Target, a YlxR domain-containing protein: MIAQGGTDGESAETGPDLDRGPGRGREPVRTCIVTRKAQSPSAMIRFVLGPGATVVPDLRARLPGRGAWVTATRATIEAAVKRRAFNRAFKSNEAKVPPDLADQVAEGLRTDLRQALAMANKAGCVVTGFGKVESAILGAVGVAAVIHASDAAPDGRRKLAAALRRRYGDAISVIPVVDDLSNTELDMALGRDHVIHAALIAGAGTTGYLARWRRFRTFEGMASASEEDAPLAAGATAFDSHDDELT

Starting design, a 72-residue minibinder: MSDLEAWKERLEEYADDLDQWDFLYLQYVLEGIAKDYDASSAGRSEAARRRLRAEFDRWLDRFIRYFAEDER

Predicted structure:
């Protein structure tokens, strides 16, 4: 049987801007269709043509079809939409690019964050309630992160910040303070009522949650203003700032 | 039944074949596609809606087969 894609030859479907499909092996470096810079796939978001030739974000790099890769920031995805980069990469005037694609990515990352919190809770990594959070901060083991509902009143936040300063002193900057999810979202993720404050205890569930939280913050342009800018002990390279910042 | 509801029901048939994260993410993706489809749907016929449903079913089947086989 002759495959339909084979009749157009090698140029139409195999352009240099697309991968060869979702993969589970070694992650090669990928080139962003907007910036033209090669980056680790972990700093990027894959996009495929879904049903109706609609451009669809593929946050876990698992969706079928050939994919285009874009640096994982709101600004770069908005640039891809504005510049029609997906239509060029897919070599298709039929490709339908949602005008709110960056918002779709943001919501997908936010959904992933909520699900990661639920998993951390199932693994026993989540403590809820102001008093229990304060006790966990001041306890012998301490906490790996603190969570406030995005709509939390300032008084509780200030008191827990004081507890963090008392416990960690100058090392407080290495304790993430997560405030992206509303009370309603926290209640849903944790299966509880009136969750305003929570803490994360060290463990694999917390590690998974914080990874998704950092991806979300980087996407929205917020992570660079926090503990990721703290002096790194070693090994971390200033990412490709040498090129894009000069141009 | 709306096309979105029919597509969600189709995805549910694979719920046991997907982990919870993939299932919820695909559900989110489906909602995005449906939203864009509705925004561009002036003049869309019954035949066009049926074709899109068939495209979604084939796309989902490819996803299941590709990753289910790799997971083994």
């Amino acid at each position: 049987m002759i495959a339909q894609g084979g009749t157009d030859g090698e140029s139409a479907e195999t352009g240099p801007d697309l991968d060869r499909g979702p993969g589970r092996g070694r992650e090669p470096v990928r080139t962003c269709i907007v910036t033209r810079k090669a980056q680790s796939p972990s700093a990027m978001i894959r996009f495929v043509l879904g049903p109706g030739a609609t451009v669809v974000p593929d946050l876990r790099a698992r969706l079928p079809g050939r994919g285009a890769w874009v640096t994982a920031t709101r600004a770069t995805i908005e640039a891809a939409v504005k510049r029609r980069a997906f239509n060029r990469a897919f070599k298709s005037n039929e490709a339908k690019v949602p005008p709110d694609l960056a918002d779709q990515v943001a919501e997908g990352l936010r959904t992933d964050l909520r699900q990661a919190l639920a998993m951390a809770n199932k693994a026993g990594c989540v403590v809820t309630g102001f008093g229990k959070v304060e006790s966990a901060i001041l306890g012998a083991v301490g906490v790996a992160a603190v969570i406030h509902a995005s709509d939390a009143a300032p008084d509780g936040r200030r008191k827990l910040a004081a507890a963090l300063r008392r416990r960690y002193g100058d090392a407080i900057s290495v304790i993430p303070v997560v405030d992206d999810l509303s009370n309603t979202e926290l209640d849903m993720a944790l299966g509880r009522d009136h969750v305003i404050h929570a803490a994360l205890i060290a463990g694999a569930g917390t590690t998974g949650y914080l990874a998704r939280w950092r991806r979300f913050r980087t996407f929205e342009g917020m992570a660079s203003a926090s503990e990721e800018d703290a002096p790194l002990a070693a090994g971390a390279t200033a990412f490709d700032s040498h090129d894009d910042e000069l141009t | 039944m709306s096309d979105l509801e029919a597509w969600k029901e189709r995805l549910e048939e694979y719920a046991d074949d997907l982990d919870q994260w993939d299932f919820l993410y695909l559900q989110y993706v489906l909602e995005g596609i449906a939203k864009d489809y509705d925004a561009s749907s002036a003049g869309r016929s019954e035949a066009a809606r049926r074709r899109l449903r068939a495209e979604f079913d084939r796309w989902l089947d490819r996803f299941i087969r590709y990753f289910a086989e790799d997971e083994r």

The site centered on the target's strands and loops from Gly50 to Pro64, together with a helical face running from Gln104 to Met119. The binder's second helix reached both regions, while its third lay mostly against the loops around target Pro51 and Pro64. All the structures and binding effects described here were predicted by computation, and none was measured. Each round started from the best design so far, called the template.

Round 1 combined Tyr25Trp and Leu26Gln in helix 2. Tyr25 had hydrogen bonded to the backbone of target Pro57 and Leu59 and rested against Asp58 and Leu59, while Leu26 only grazed target Leu63. Predicted affinity fell, and the template was kept. No reliable bound arrangement emerged, so the larger ring and the loss of a hydrophobic leucine both remained possible causes.

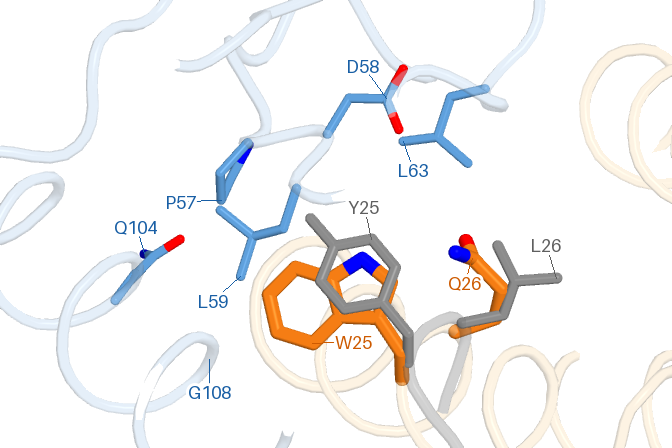
Tyr25Trp and Leu26Gln near target Pro57, Leu59 and Leu63, with old side chains in gray, new ones in orange and target residues in blue. Each close-up shows one of several predicted models, with close polar atoms joined by dashes; the discussion ignores those that don't recur across predictions.

Round 2 tried Asp22Glu, at a helix 2 aspartate that formed salt bridges with target Arg60 and Arg62. The variant was predicted to bind worse and was dropped. Its placement on the target was uncertain, but since glutamate keeps the charge, the extra methylene probably put the carboxylate out of register with the arginines.

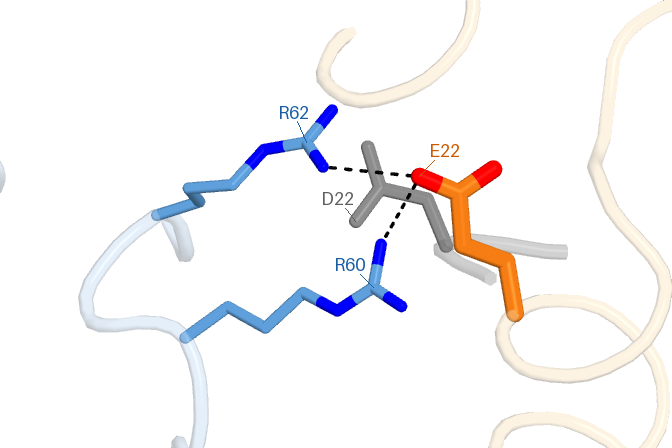
Asp22Glu with target Arg60 and Arg62.

In round 3, Tyr25Phe removed the hydroxyl that bonded to the backbone of target Pro57 and Leu59. Predicted affinity was about the same, so the template stayed. The binder shifted, and the phenylalanine lay against target Asp58, Leu59, Arg60 and Leu63. Binder Phe67 reached target Leu63, and binder Asp70 and Glu71 paired with target Arg62, while binder Tyr28 left target Glu107. The gains may have roughly offset the lost hydrogen bonds.

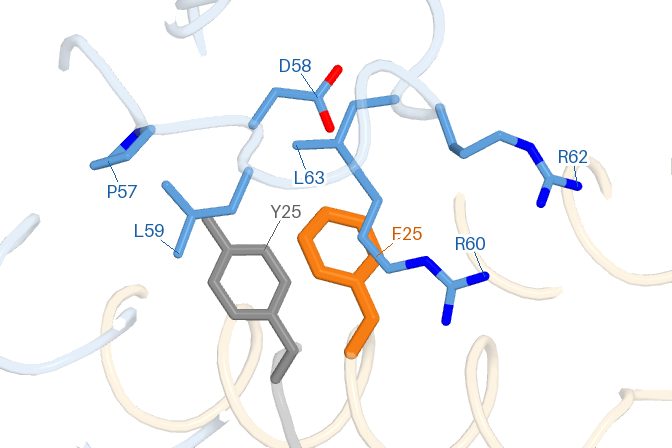
Tyr25Phe beside target Pro57, Asp58, Leu59, Arg60 and Leu63.

Round 4 paired Lys35His in helix 2 with Glu55Leu in helix 3. Lys35 had made a salt bridge with target Asp100, and Glu55 had touched target Pro51 and hydrogen bonded to the backbone of Gly52. Predicted affinity fell sharply, and both swaps were discarded. The complex could not be modelled with confidence. Each swap removed a polar anchor, and either loss could have been responsible.

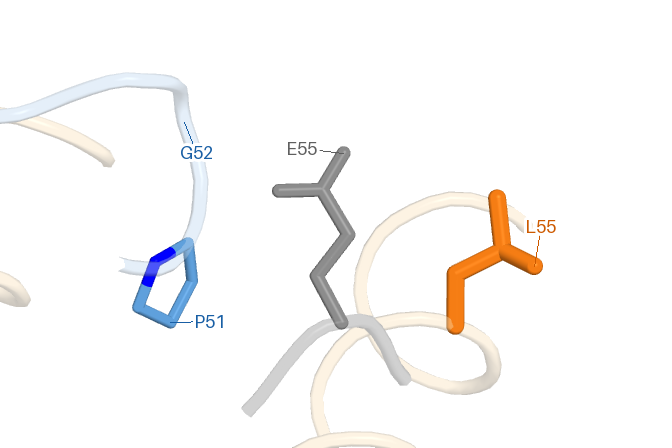
Glu55Leu next to target Pro51 and Gly52.

Round 5 made Tyr28Phe in helix 2, where the tyrosine lay along target Gln104, Glu107 and Gly108 and hydrogen bonded to the Gln104 backbone. Expected affinity hardly moved, and the swap was not adopted. The ring kept its contacts with target Glu107 and Gly108, and binder Tyr25 picked up target Leu63, suggesting that this hydroxyl contributed little on balance.

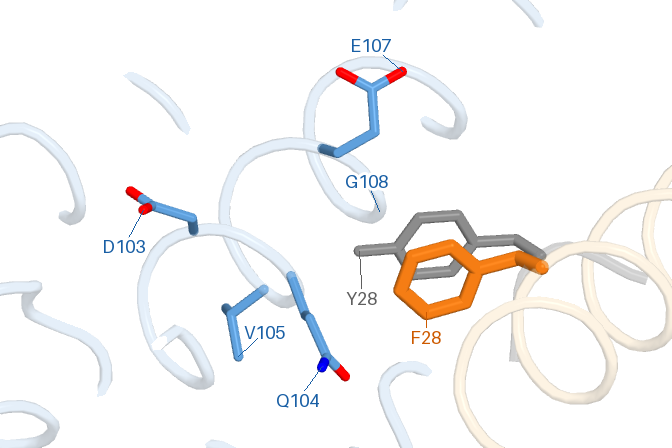
Tyr28Phe along target Gln104, Glu107 and Gly108.

Phe67Val, in round 6, replaced a ring near the end of helix 3 that leaned on target Arg62. The variant was predicted to bind about as well as the template, which was retained. Valine only brushed the arginine, so that packing appeared dispensable.

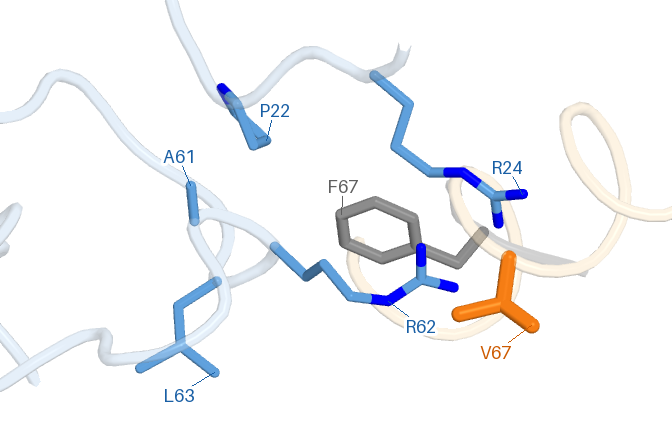
Phe67Val near target Arg62 and Leu63.

Round 7 combined Gln20Glu with Tyr25Phe. Gln20, in helix 2, had no consistent partner, and Tyr25 still had its hydrogen bonds to the backbone of target Pro57 and Leu59. Predicted affinity rose, and the pair entered the template. Glu20 formed a salt bridge with target Lys122, Phe25 settled against target Asp58, Leu59, Arg60 and Leu63, and binder Tyr28 again lost target Glu107. Because Tyr25Phe alone had been neutral, the new charge pair was the likelier source of the gain, although the swaps may have cooperated.

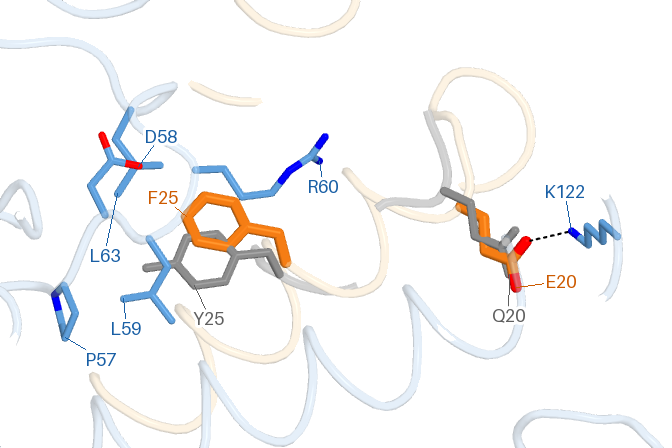
Gln20Glu and Tyr25Phe with target Lys122, Asp58, Leu59, Arg60 and Leu63.

Round 8 tested Trp59Tyr in helix 3, where the indole covered target Gly50 and Pro51. The swap was expected to reduce affinity greatly and was rejected. There was no dependable model of the new contacts. A glycine and proline offer a shallow surface suited to a broad ring, and tyrosine may have been too small to cover it.

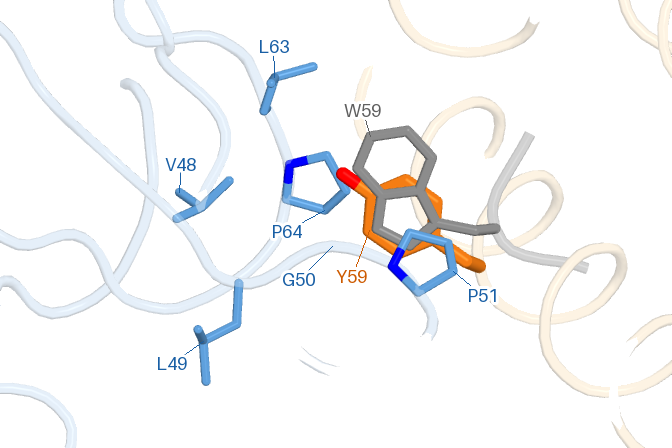
Trp59Tyr among target Gly50, Pro51, Leu63 and Pro64.

Round 9 changed the binder's own Arg62, a helix 3 residue at the edge of target Pro64, through Arg62Ile. Predicted affinity fell, so the arginine stayed. Isoleucine made a similarly faint contact, and binder Tyr66 lost its packing against target Pro64. The cost may therefore have been indirect, perhaps because a beta-branched residue suited the helix less well.

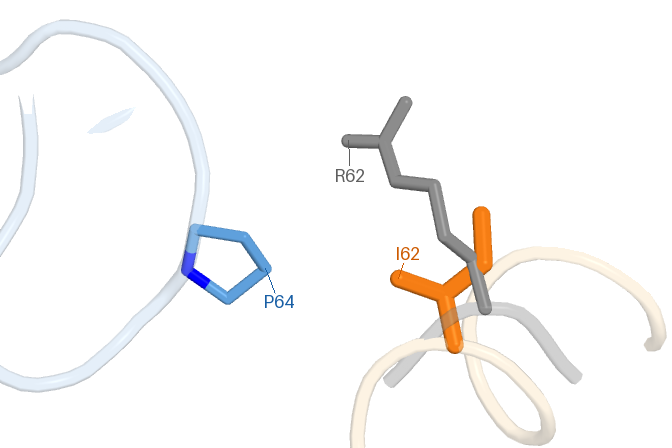
Binder Arg62Ile beside target Pro64.

Round 10 introduced Asp36Phe in helix 2, where the aspartate sat against target Thr54. This design was predicted to bind better and became the template. The phenylalanine kept target Thr54 and reached Lys96, while binder Leu24 gained target Thr111. A ring can pack against a threonine methyl and the hydrocarbon stem of a lysine, which plausibly extended the buried surface.

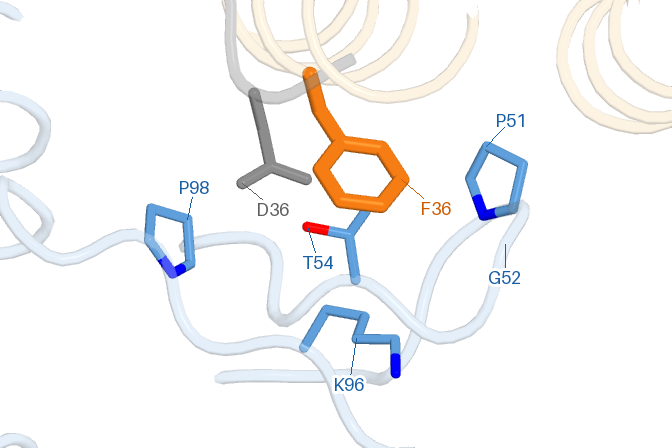
Asp36Phe with target Gly52, Thr54 and Lys96.

Round 11 repeated Asp22Glu on the updated template, where the aspartate still bridged target Arg60 and Arg62. Predicted affinity fell steeply, and aspartate was retained. Once more the binder had no well-defined placement, strengthening the inference that side-chain length mattered here.

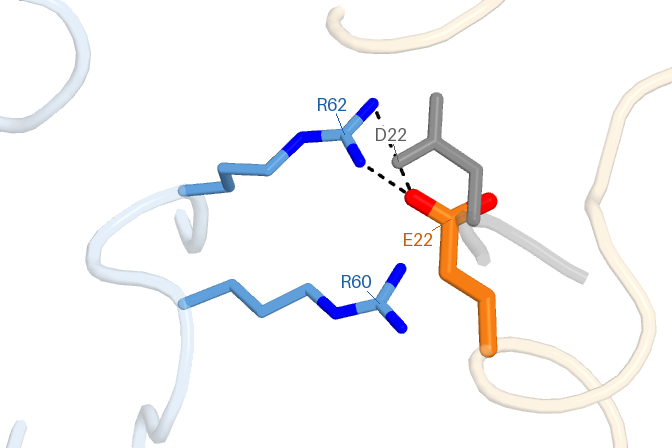
Asp22Glu facing target Arg60 and Arg62.

In round 12, Ile33Ala shortened a helix 2 side chain that touched target Pro51. The swap was expected to reduce affinity and was left out. Alanine made no lasting contact with the target, presumably leaving part of the proline uncovered.

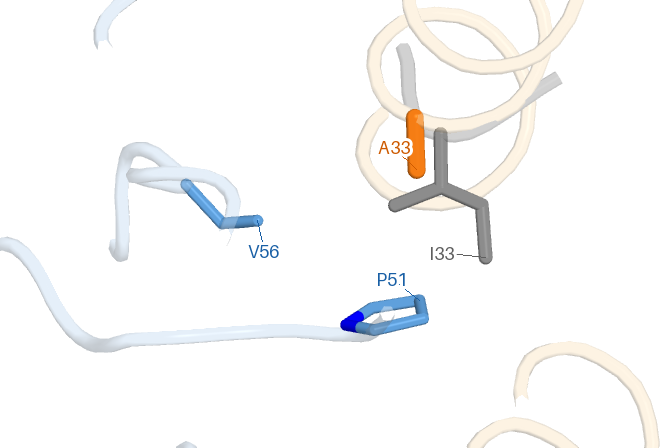
Ile33Ala near target Pro51 and Val56.

Round 13 brought together Phe25Ser and Phe56His. Phe25 had nestled among target Asp58, Leu59, Arg60 and Leu63, and Phe56, in helix 3, had rested on target Pro51. The variant was predicted to bind far worse and was discarded. Serine only skimmed target Arg60, whereas histidine still met Pro51. Binder Glu20 also lost its salt bridge to target Lys122, and binder Tyr28 lost its hydrogen bond and packing with target Gln104. Removing the ring at position 25 may have loosened helix 2, but the histidine's share could not be separated.

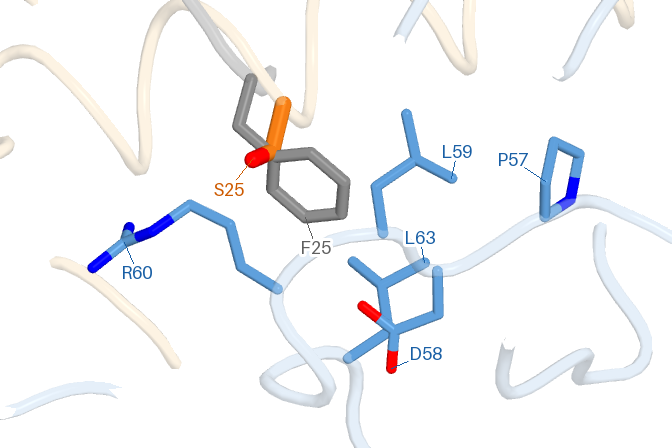
Phe25Ser with target Asp58, Leu59, Arg60 and Leu63.

Round 14 made Phe56Gln alone, again replacing the ring on target Pro51. Predicted affinity fell, leaving the template unchanged. Glutamine still touched the proline, binder Tyr37 gained a hydrogen bond to the backbone of target Gly52, and binder Asp70 paired with target Arg24. These contacts did not explain the decline, though a polar amide may have been a poor substitute for a hydrophobic ring.

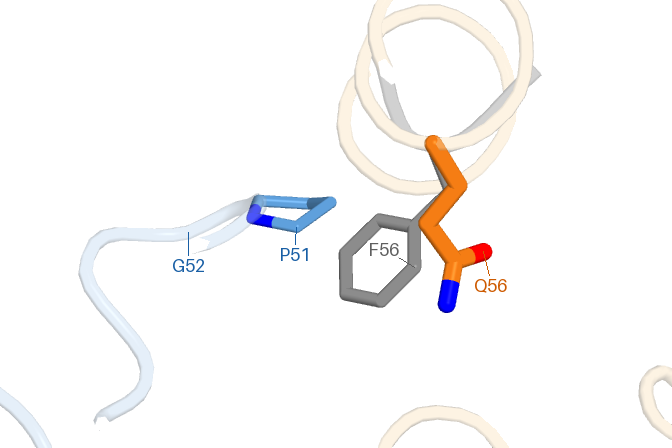
Phe56Gln beside target Pro51 and Gly52.

Round 15 combined Asp22Asn and Leu24Glu in helix 2. Asp22 had paired with target Arg60 and Arg62, and Leu24 had lain against target Thr111 and Gln115. A large fall in predicted affinity followed, and neither swap was kept. Asparagine managed only a hydrogen bond to target Arg62, while glutamate touched and hydrogen bonded to target Gln115 but lost Thr111. The missing salt bridges were a plausible cause, although a charge in place of leucine could also have been costly.

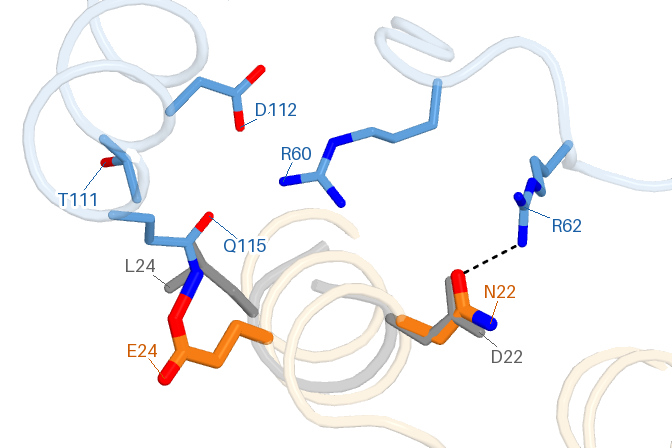
Asp22Asn and Leu24Glu with target Arg60, Arg62, Thr111 and Gln115.

Round 16 tried Glu55Phe, at the glutamate that hydrogen bonded to the backbone of target Gly52. It was expected to reduce affinity substantially, so glutamate stayed. The ring lay on target Pro51 but could not replace the hydrogen bond, and binder Leu24 lost target Thr111. This suggested that the loop needed a polar acceptor here, which also fitted the earlier variant containing Glu55Leu.

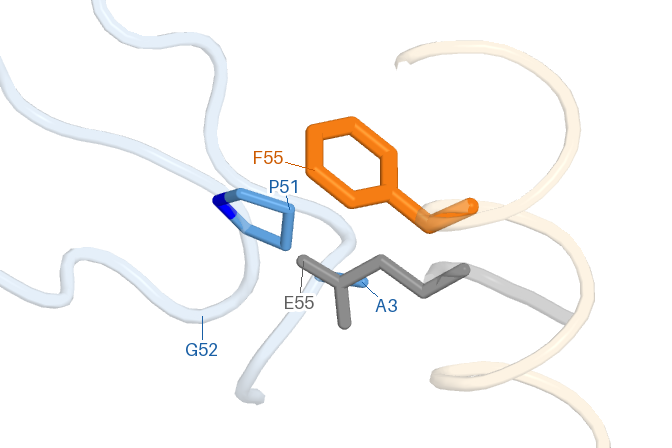
Glu55Phe next to target Pro51 and Gly52.

Round 17 paired Trp21Pro with Phe56Tyr. Trp21, in helix 2, had spread across target Arg60, Asp112, Gln115, Ala116, Met119 and Arg212, while Phe56 sat on target Pro51. The design was predicted to bind worse and was set aside. Proline made only glancing contact with target Arg60 and Gln115, tyrosine kept Pro51, and binder Leu24 lost target Thr111. Losing the indole's broad footprint seemed the likelier cause, but neither swap was tested alone.

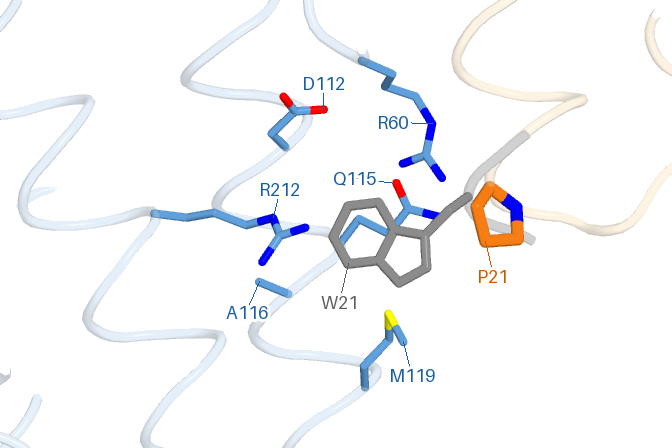
Trp21Pro among target Arg60, Gln115, Ala116, Met119 and Arg212.

Round 18 made Phe63Ala in helix 3, where the ring pressed against target Leu63. Predicted affinity rose sharply, and the swap joined the template. Alanine only grazed target Leu63 and Pro64, but binder Trp59 now reached target Leu63 and binder Tyr66 met target Pro22. Binder Trp21 exchanged its packing against target Arg60 for a hydrogen bond from its own backbone to that residue. The bulky ring may have been holding its neighbors away from a better fit.

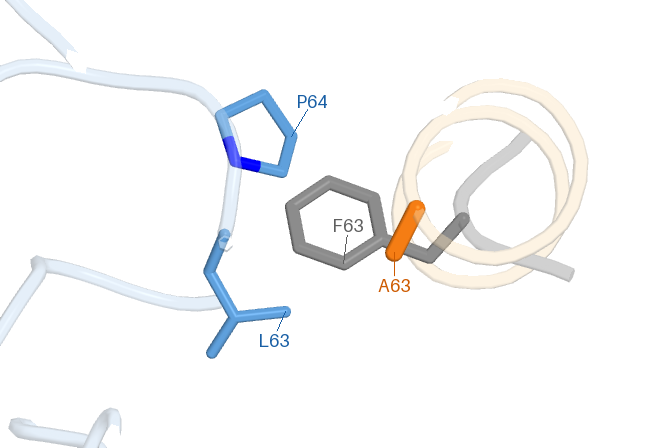
Phe63Ala beside target Leu63 and Pro64.

The best design overall carried Gln20Glu, Tyr25Phe, Asp36Phe and Phe63Ala. It was predicted to bind far better than the start, and its interface was modelled with confidence.

Final sequence: MSDLEAWKERLEEYADDLDEWDFLFLQYVLEGIAKFYDASSAGRSEAARRRLRAEFDRWLDRAIRYFAEDER

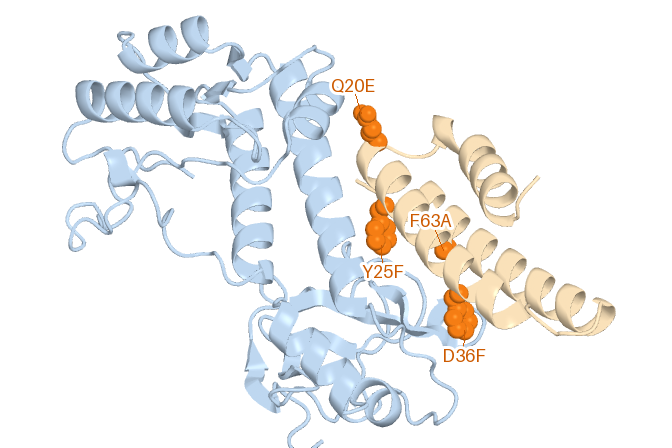
The whole final complex, with the target in pale blue, the binder in pale orange and the side chains that differ from the start as orange spheres.

For polar contacts with this target, the predictions favored three acidic anchors on the binder: a short aspartate at 22 for target Arg60 and Arg62, a glutamate at 55 for the backbone of target Gly52, and probably a glutamate at 20 for target Lys122. For packing, they favored binder Ile33, Phe56 and especially Trp59 around target Pro51, plus a phenylalanine at 36 against target Thr54 and Lys96. Either phenylalanine or tyrosine served at binder positions 25 and 28. Binder Trp21 and Leu24 covered the target's helical face, although the evidence for keeping them came only from paired swaps.

The predictions argued against lengthening binder Asp22, making Glu55 hydrophobic, replacing binder Arg62 with isoleucine, or putting smaller or more polar residues into the cluster around target Pro51. Bulk was not favored everywhere, however: the binder's ring at 67 appeared optional, and at 63 a small alanine was strongly preferred to phenylalanine.